# Mutating a minibinder against an isochorismatase-like protein

The target is an isochorismatase-like domain-containing protein from Ophiostomataceae.

Target sequence: MAPQNIRAIYGIPPSLPSLTDSVLVLIDTQGEYAHGLLKVEKAAETRAVIKGLLDRYRAAGPNSVVHVAQANREGAPVFTPGTPLADILPELTPTDSEPVVYKRHATAFTGTTFQQELDKISKKKLVVVGYMAHNCVSATVRAAAELGYDVYAVRDAVGDRDLPGATAEELVRVSLIELADVVATIIDSKDVQ

Starting binder sequence: SNPTALEVYHEAQANGATKLEAAKIVKEFLEKRTARTDPDSERGKADRDYLQKLKGYLALFEP

Backbone model:
Amino acid sequence: MAPQNIRAIYGIPPSLPSLTDSVLVLIDTQGEYAHGLLKVEKAAETRAVIKGLLDRYRAAGPNSVVHVAQANREGAPVFTPGTPLADILPELTPTDSEPVVYKRHATAFTGTTFQQELDKISKKKLVVVGYMAHNCVSATVRAAAELGYDVYAVRDAVGDRDLPGATAEELVRVSLIELADVVATIIDSKDVQ
Amino acid sequence: SNPTALEVYHEAQANGATKLEAAKIVKEFLEKRTARTDPDSERGKADRDYLQKLKGYLALFEP
């Protein structure tokens, strides 16, 4: 018998988001993950997928994109303020109408304006992309699910790095499996309708 | 009419409900239907089974 996730055991069917009924949430799409000490595997591939999604959301209408960025202390060894490592990746530069939420914790919610920005948009589906799958992506998805959002994590638009004992591929795969158990629906970028 | 529980769920989602909101709607629907359905009938048993599942799901996210 194939294993079932908790959501399936409780009889809750999967669903899909659309460009018009969801918010694209970009988690920490910053230079550190492309070029820094925290460089992720397949950064070029995942950032290209994220750009494609961003273009589609922008074309579909306003008020559907929120950027989240790690904002570490002066002199920090990662996301070092005042360096390109702290900057959002250039092809993903926020427009004036797209909010940017700065955080110091794994979850986008703690001590930030993230909830307030989501309330302004008033959409209940969150499509989450970015880095790292096991850390800030997972923390934000879990917190959002507990707050009642329908959360979607985009498999081909999240990434991770090798850790002691696990490859980046393993971390992305297992992190997304864990979220799929009850807190999120895992989709590919092409599944956004 | 006599929709399935899943049909009620999908209609709620089509009207903008989240999974939690749709689960609450179906729970309330089934509470009413099970109150007026023979508990030993096939429908009564199926509805009560799904009602318990929905209650379990909602409990994971309620304070």

No experiments stand behind the structures or binding outcomes described here; all are computed predictions.

## 1. A17I

A17I gives a worse predicted binder than the starting design, which remains the incumbent. In this binder loop, alanine and isoleucine alike only graze target Asp150, so the extra bulk buys nothing. Nearby, binder Glu21 loses its packing and salt bridge with target Lys124, although that need not be the cause.

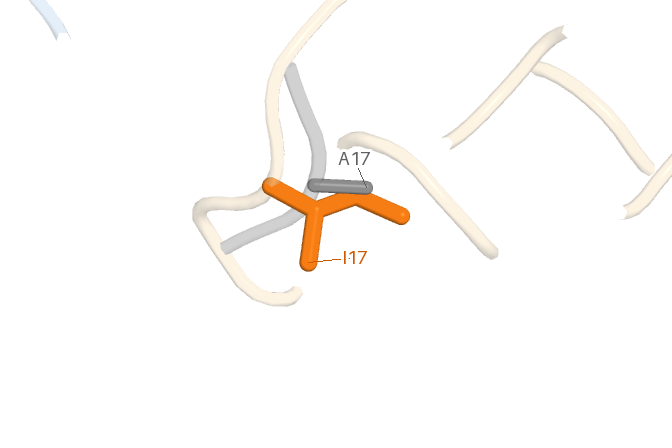
A17I, with no target residue near enough to draw; close-ups show old side chains in gray, new ones in orange and target residues in blue. Each close-up shows one of several predicted models, with close polar atoms joined by dashes; the text counts only contacts that most of the models share.

## 2. K19I

Per the model, binding after K19I moves upward, and this candidate becomes the incumbent. Lys19, in the binder's second helix, rests against target Ile12 and forms a salt bridge with target Asp150. Isoleucine gives up both but keeps the packing and backbone hydrogen bond with Asp150.

Binder Tyr57 gains a hydrogen bond and packing with target Arg7, while binder Tyr9 and Leu20 ease away from target Ile12 and Gly148, respectively. Removing a positive charge near Arg7 may help that arginine settle against Tyr57.

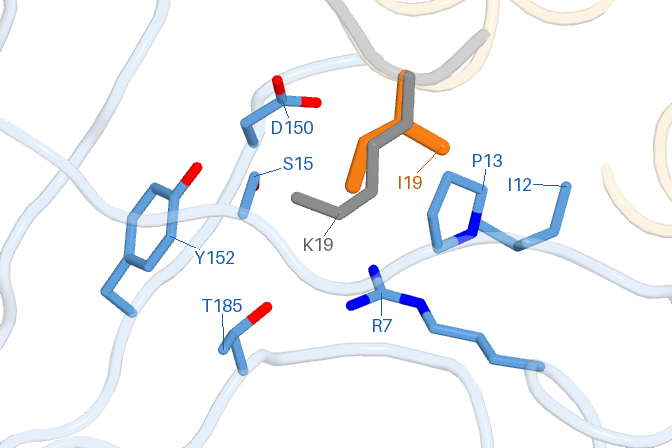
K19I amid target residues including Arg7, Ile12 and Asp150.

## 3. Y50F and L60Y

Predicted affinity after Y50F and L60Y stands below the incumbent's, so neither is kept. In the binder's third helix, Phe50 still lies against target Gly11 but lacks the hydroxyl that bonded to its backbone. Binder Tyr60 packs against target Val182, which leucine only brushed. The missing hydrogen bond is a plausible cost, though the two effects cannot be separated.

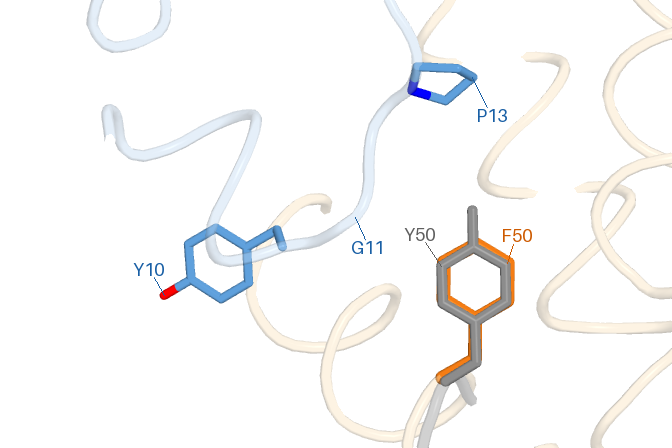
Y50F beside target Tyr10, Gly11 and Pro13.

## 4. Q13W and E21T

Compared with the incumbent, Q13W with E21T produces far looser predicted binding, and both are dropped. Gln13, in the binder's first helix, hardly reaches the target. Tryptophan contacts target Ser15, Leu16 and Lys125 and hydrogen-bonds to Asp150. However, binder Thr21 cannot keep the salt bridge to target Lys124, and binder Phe61 slips off target Val182. Either mutation could be responsible, and new contacts at one site clearly do not guarantee a net gain.

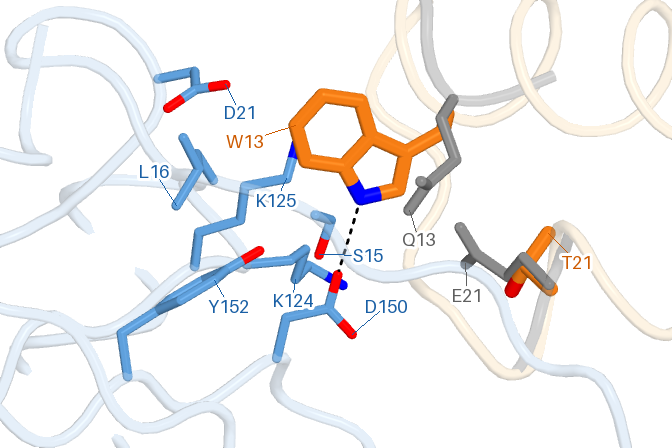
Q13W and E21T with target Ser15, Leu16, Lys124, Lys125 and Asp150.

## 5. K45R

In this binder, K45R does not appreciably alter predicted binding, and Lys45 stays. Neither side chain at this third-helix position makes lasting contact with the target. The salt bridge from binder Glu21 to target Lys124 disappears without evident cost, suggesting that its loss alone does not explain candidates 1 and 4.

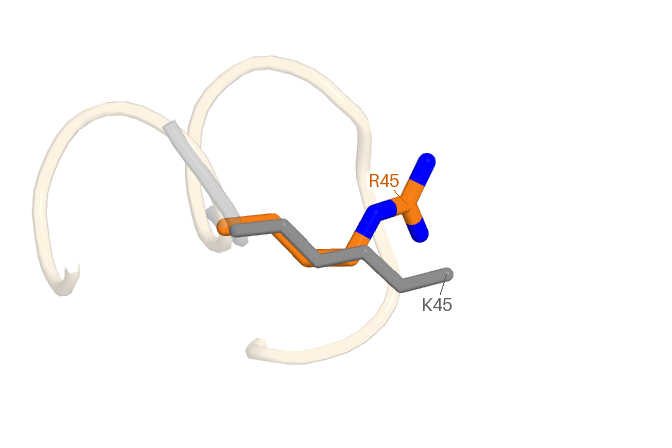
K45R, with no target residue close enough to appear.

## 6. F61K

F61K yields a worse binder in the prediction and is set aside. Phe61, in the binder's third helix, covers target Ala145 and Val182. Lysine trades that packing for a hydrogen bond to the Val182 backbone, and binder Tyr57 loses its hold on target Arg7. This small nonpolar patch probably suits an aromatic ring better than a flexible, charged chain.

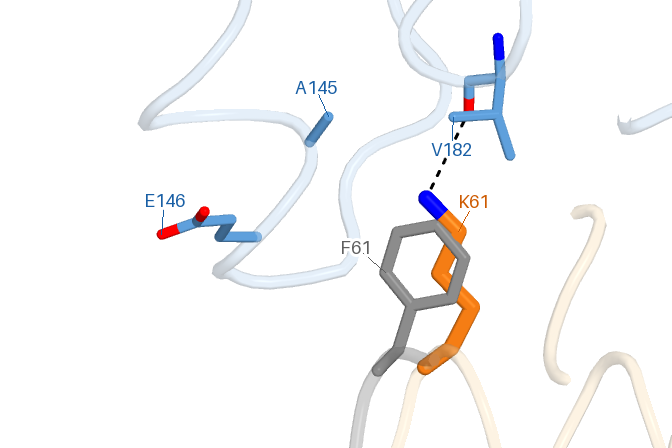
F61K next to target Ala145, Glu146 and Val182.

## 7. Y50T and Y57I

Modelled binding after Y50T and Y57I moves sharply downward, so the incumbent holds. Binder Tyr50 had bonded to the backbone of target Gly11, while binder Tyr57 lay against target Arg7, Tyr10 and Ile12. The candidate has no reliable bound structure, so its contacts are unknown. Short, branched side chains presumably cannot span the distances the tyrosines did.

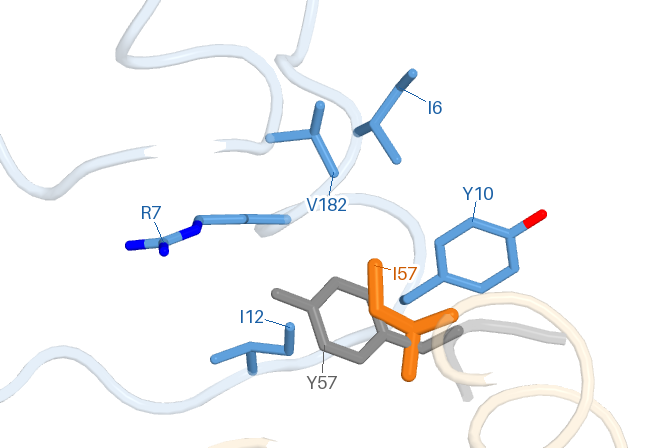
Y57I with target Ile6, Arg7, Tyr10, Ile12 and Val182.

## 8. L6V and Y9D

Computed affinity after L6V and Y9D stands far below that of the incumbent, and neither carries forward. Leu6 and Tyr9, in the binder's first helix, both rested on target Pro13, and the mutated binder cannot be placed with confidence. Proline offers a nonpolar ring, so shortening one partner and charging the other likely spoils the fit.

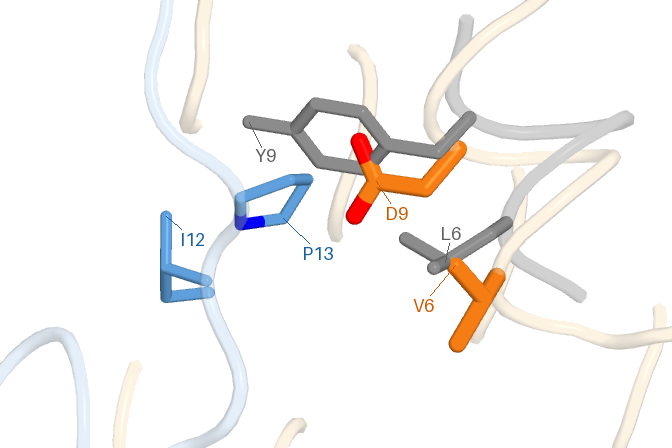
Y9D and L6V near target Ile12 and Pro13.

## 9. I19E

Set against the incumbent, I19E produces looser modelled binding, so Ile19 stays. Glutamate keeps the backbone hydrogen bond to target Asp150, packs against target Ile12 and forms a salt bridge with target Arg7. It also puts a negative charge beside Asp150, and binder Tyr57 loses its hydrogen bond to Arg7. These costs may outweigh the new ion pair.

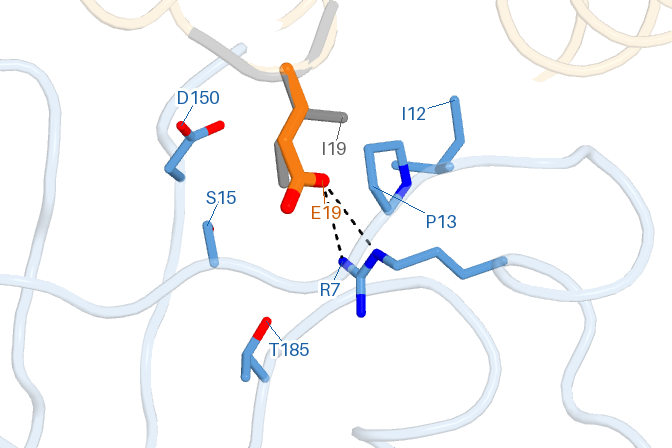
I19E among target residues including Arg7, Ile12 and Asp150.

## 10. I19H and Y57M

Together, I19H and Y57M greatly reduce predicted binding and are discarded. In the incumbent, Ile19 sits against target Asp150, and Tyr57 against target Arg7, Tyr10 and Ile12. No trustworthy arrangement emerges for their replacements. Methionine lacks tyrosine's ring and hydroxyl, which could explain the drop, but the histidine may contribute too.

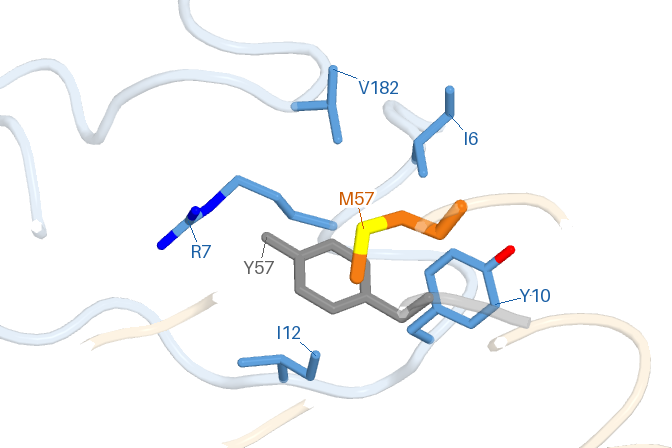
Y57M with target residues including Arg7, Tyr10 and Ile12.

## 11. Y50L

Y50L makes a worse predicted binder, and the tyrosine is retained. Leucine loses both the packing and the hydrogen bond with target Gly11 and merely skims target Tyr10. Binder His10 also comes off target Pro13. This single mutation shows that binder Tyr50 matters in the model. Read alongside candidate 3, it suggests that nonpolar bulk cannot replace a hydroxyl that reaches the target backbone.

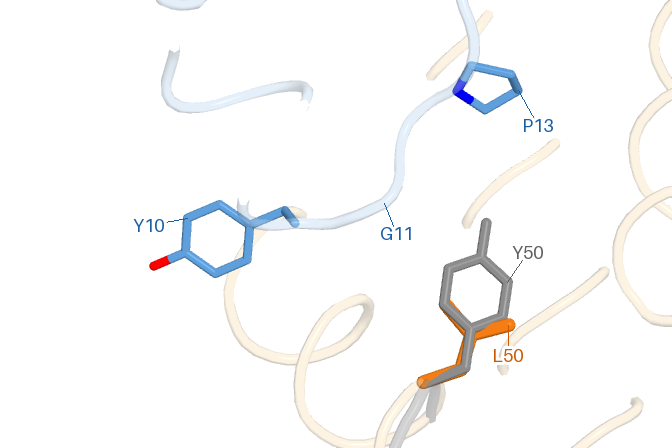
Y50L beside target Tyr10, Gly11 and Pro13.

## 12. Q13R and V26T

Per the model, binding moves upward after Q13R and V26T, and both join K19I in the new incumbent. Where binder Gln13 only grazed the surface, arginine forms a salt bridge with target Asp150 and hydrogen bonds with target Ser15 and Tyr152. Its long reach and multiple hydrogen-bond donors seem to suit this polar cluster, despite the like charge of target Lys125 nearby.

Binder Leu6 and Thr18 lose their packing with target Pro13 and Asp150, respectively. Position 26, in the binder's second helix, has no persistent target contact before or after. Arg13 is thus the likelier source of the gain, though it is not tested alone.

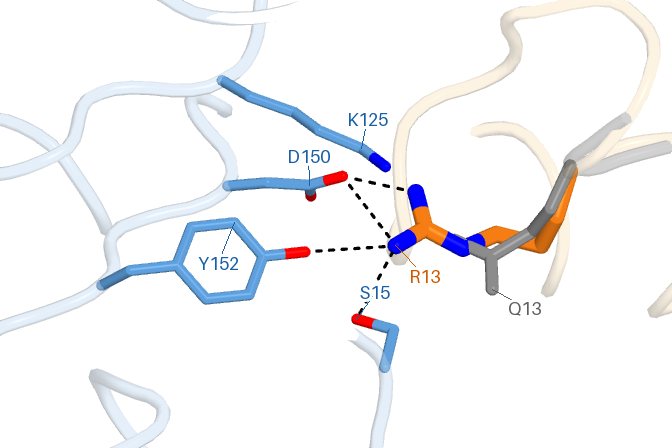
Q13R with target Ser15, Lys125, Asp150 and Tyr152.

## 13. L20E and Y57N

Expected affinity after L20E and Y57N falls far below the incumbent's, and the pair is rejected. Binder Leu20 lightly touched target Ala145 and Gly148, while binder Tyr57 engaged target Arg7, Tyr10 and Ile12. The new complex is too uncertain to read contacts from. A large loss again accompanies replacement of Tyr57, although the added charge at binder position 20 may also hurt.

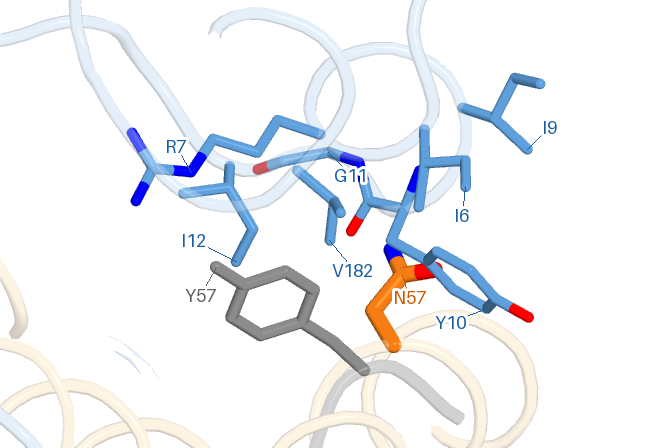
Y57N, laid onto the earlier design's pose, with target residues including Arg7, Tyr10 and Ile12.

## 14. A17L and I19R

Relative to the incumbent, A17L with I19R produces looser predicted binding, so neither is adopted. Binder Leu17, like alanine, only brushes target Asp150. Binder Arg19 keeps the backbone hydrogen bond to Asp150, adds a salt bridge to it, and bonds to the backbones of target Ala145 and Tyr149. Binder Tyr9 also regains target Ile12.

In exchange, binder Arg13 loses its bond to target Tyr152, and binder Tyr57 parts from target Arg7. As with lysine and glutamate, a charged residue 19 appears to disturb the Tyr57 contact, though A17L may share the blame.

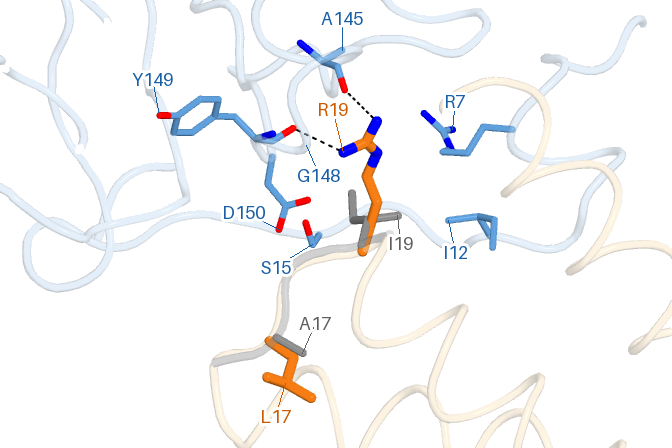
I19R and A17L with target residues including Arg7, Ala145, Tyr149 and Asp150.

## 15. K53R

In this binder, K53R leaves computed binding about the same, and Lys53 is kept. Both side chains lie against target Tyr10 from the binder's third helix. Arginine adds a hydrogen bond to the backbone of target Ile9, and binder Tyr57 gains one to the backbone of target Val182. The contacts do not explain why these additions bring no benefit.

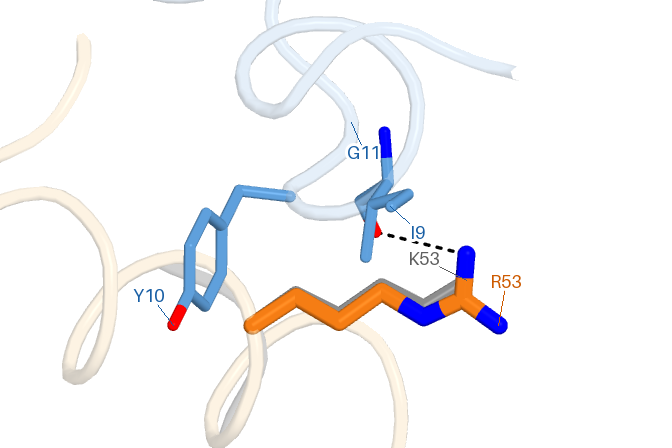
K53R beside target Ile9, Tyr10 and Gly11.

## The resulting design

The best design overall is candidate 12, which carries K19I, Q13R and V26T. It is predicted to bind far better than the starting design, and its interface is modelled with confidence.

Final sequence: SNPTALEVYHEARANGATILEAAKITKEFLEKRTARTDPDSERGKADRDYLQKLKGYLALFEP

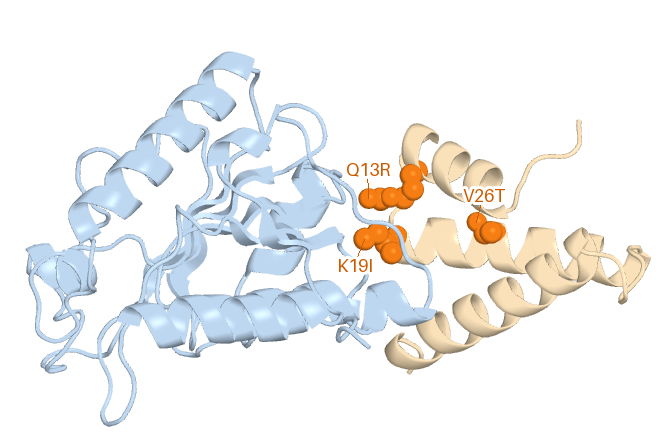
The whole final complex, with the target in pale blue, the binder in pale orange and the Q13R, K19I and V26T side chains as orange spheres.

## What this target wants from a binder

The predictions favor aromatic side chains along the target stretch from Arg7 to Pro13. Binder Tyr50 and Tyr57 combine packing with hydrogen bonds to target Gly11 and Arg7, while binder Tyr9 and His10 cover target Pro13. Binder Lys53, for which arginine serves about equally, joins Leu60 against target Tyr10, and binder Phe61 supplies a nonpolar ring for target Ala145 and Val182.

Around target Asp150, they favor arginine at binder position 13 and an uncharged isoleucine at position 19, whose backbone makes the hydrogen bond. Binder Thr18 and Glu21 meet target Lys124, although the salt bridge there seems dispensable.

The predictions argue against charge at binder positions 19 and 61, extra bulk at 17, and replacing the tyrosines at 9, 50 and 57, though the evidence for 9 and 57 comes only from paired mutations. They also caution against adding a salt bridge or hydrogen bond at the expense of the existing aromatic contacts.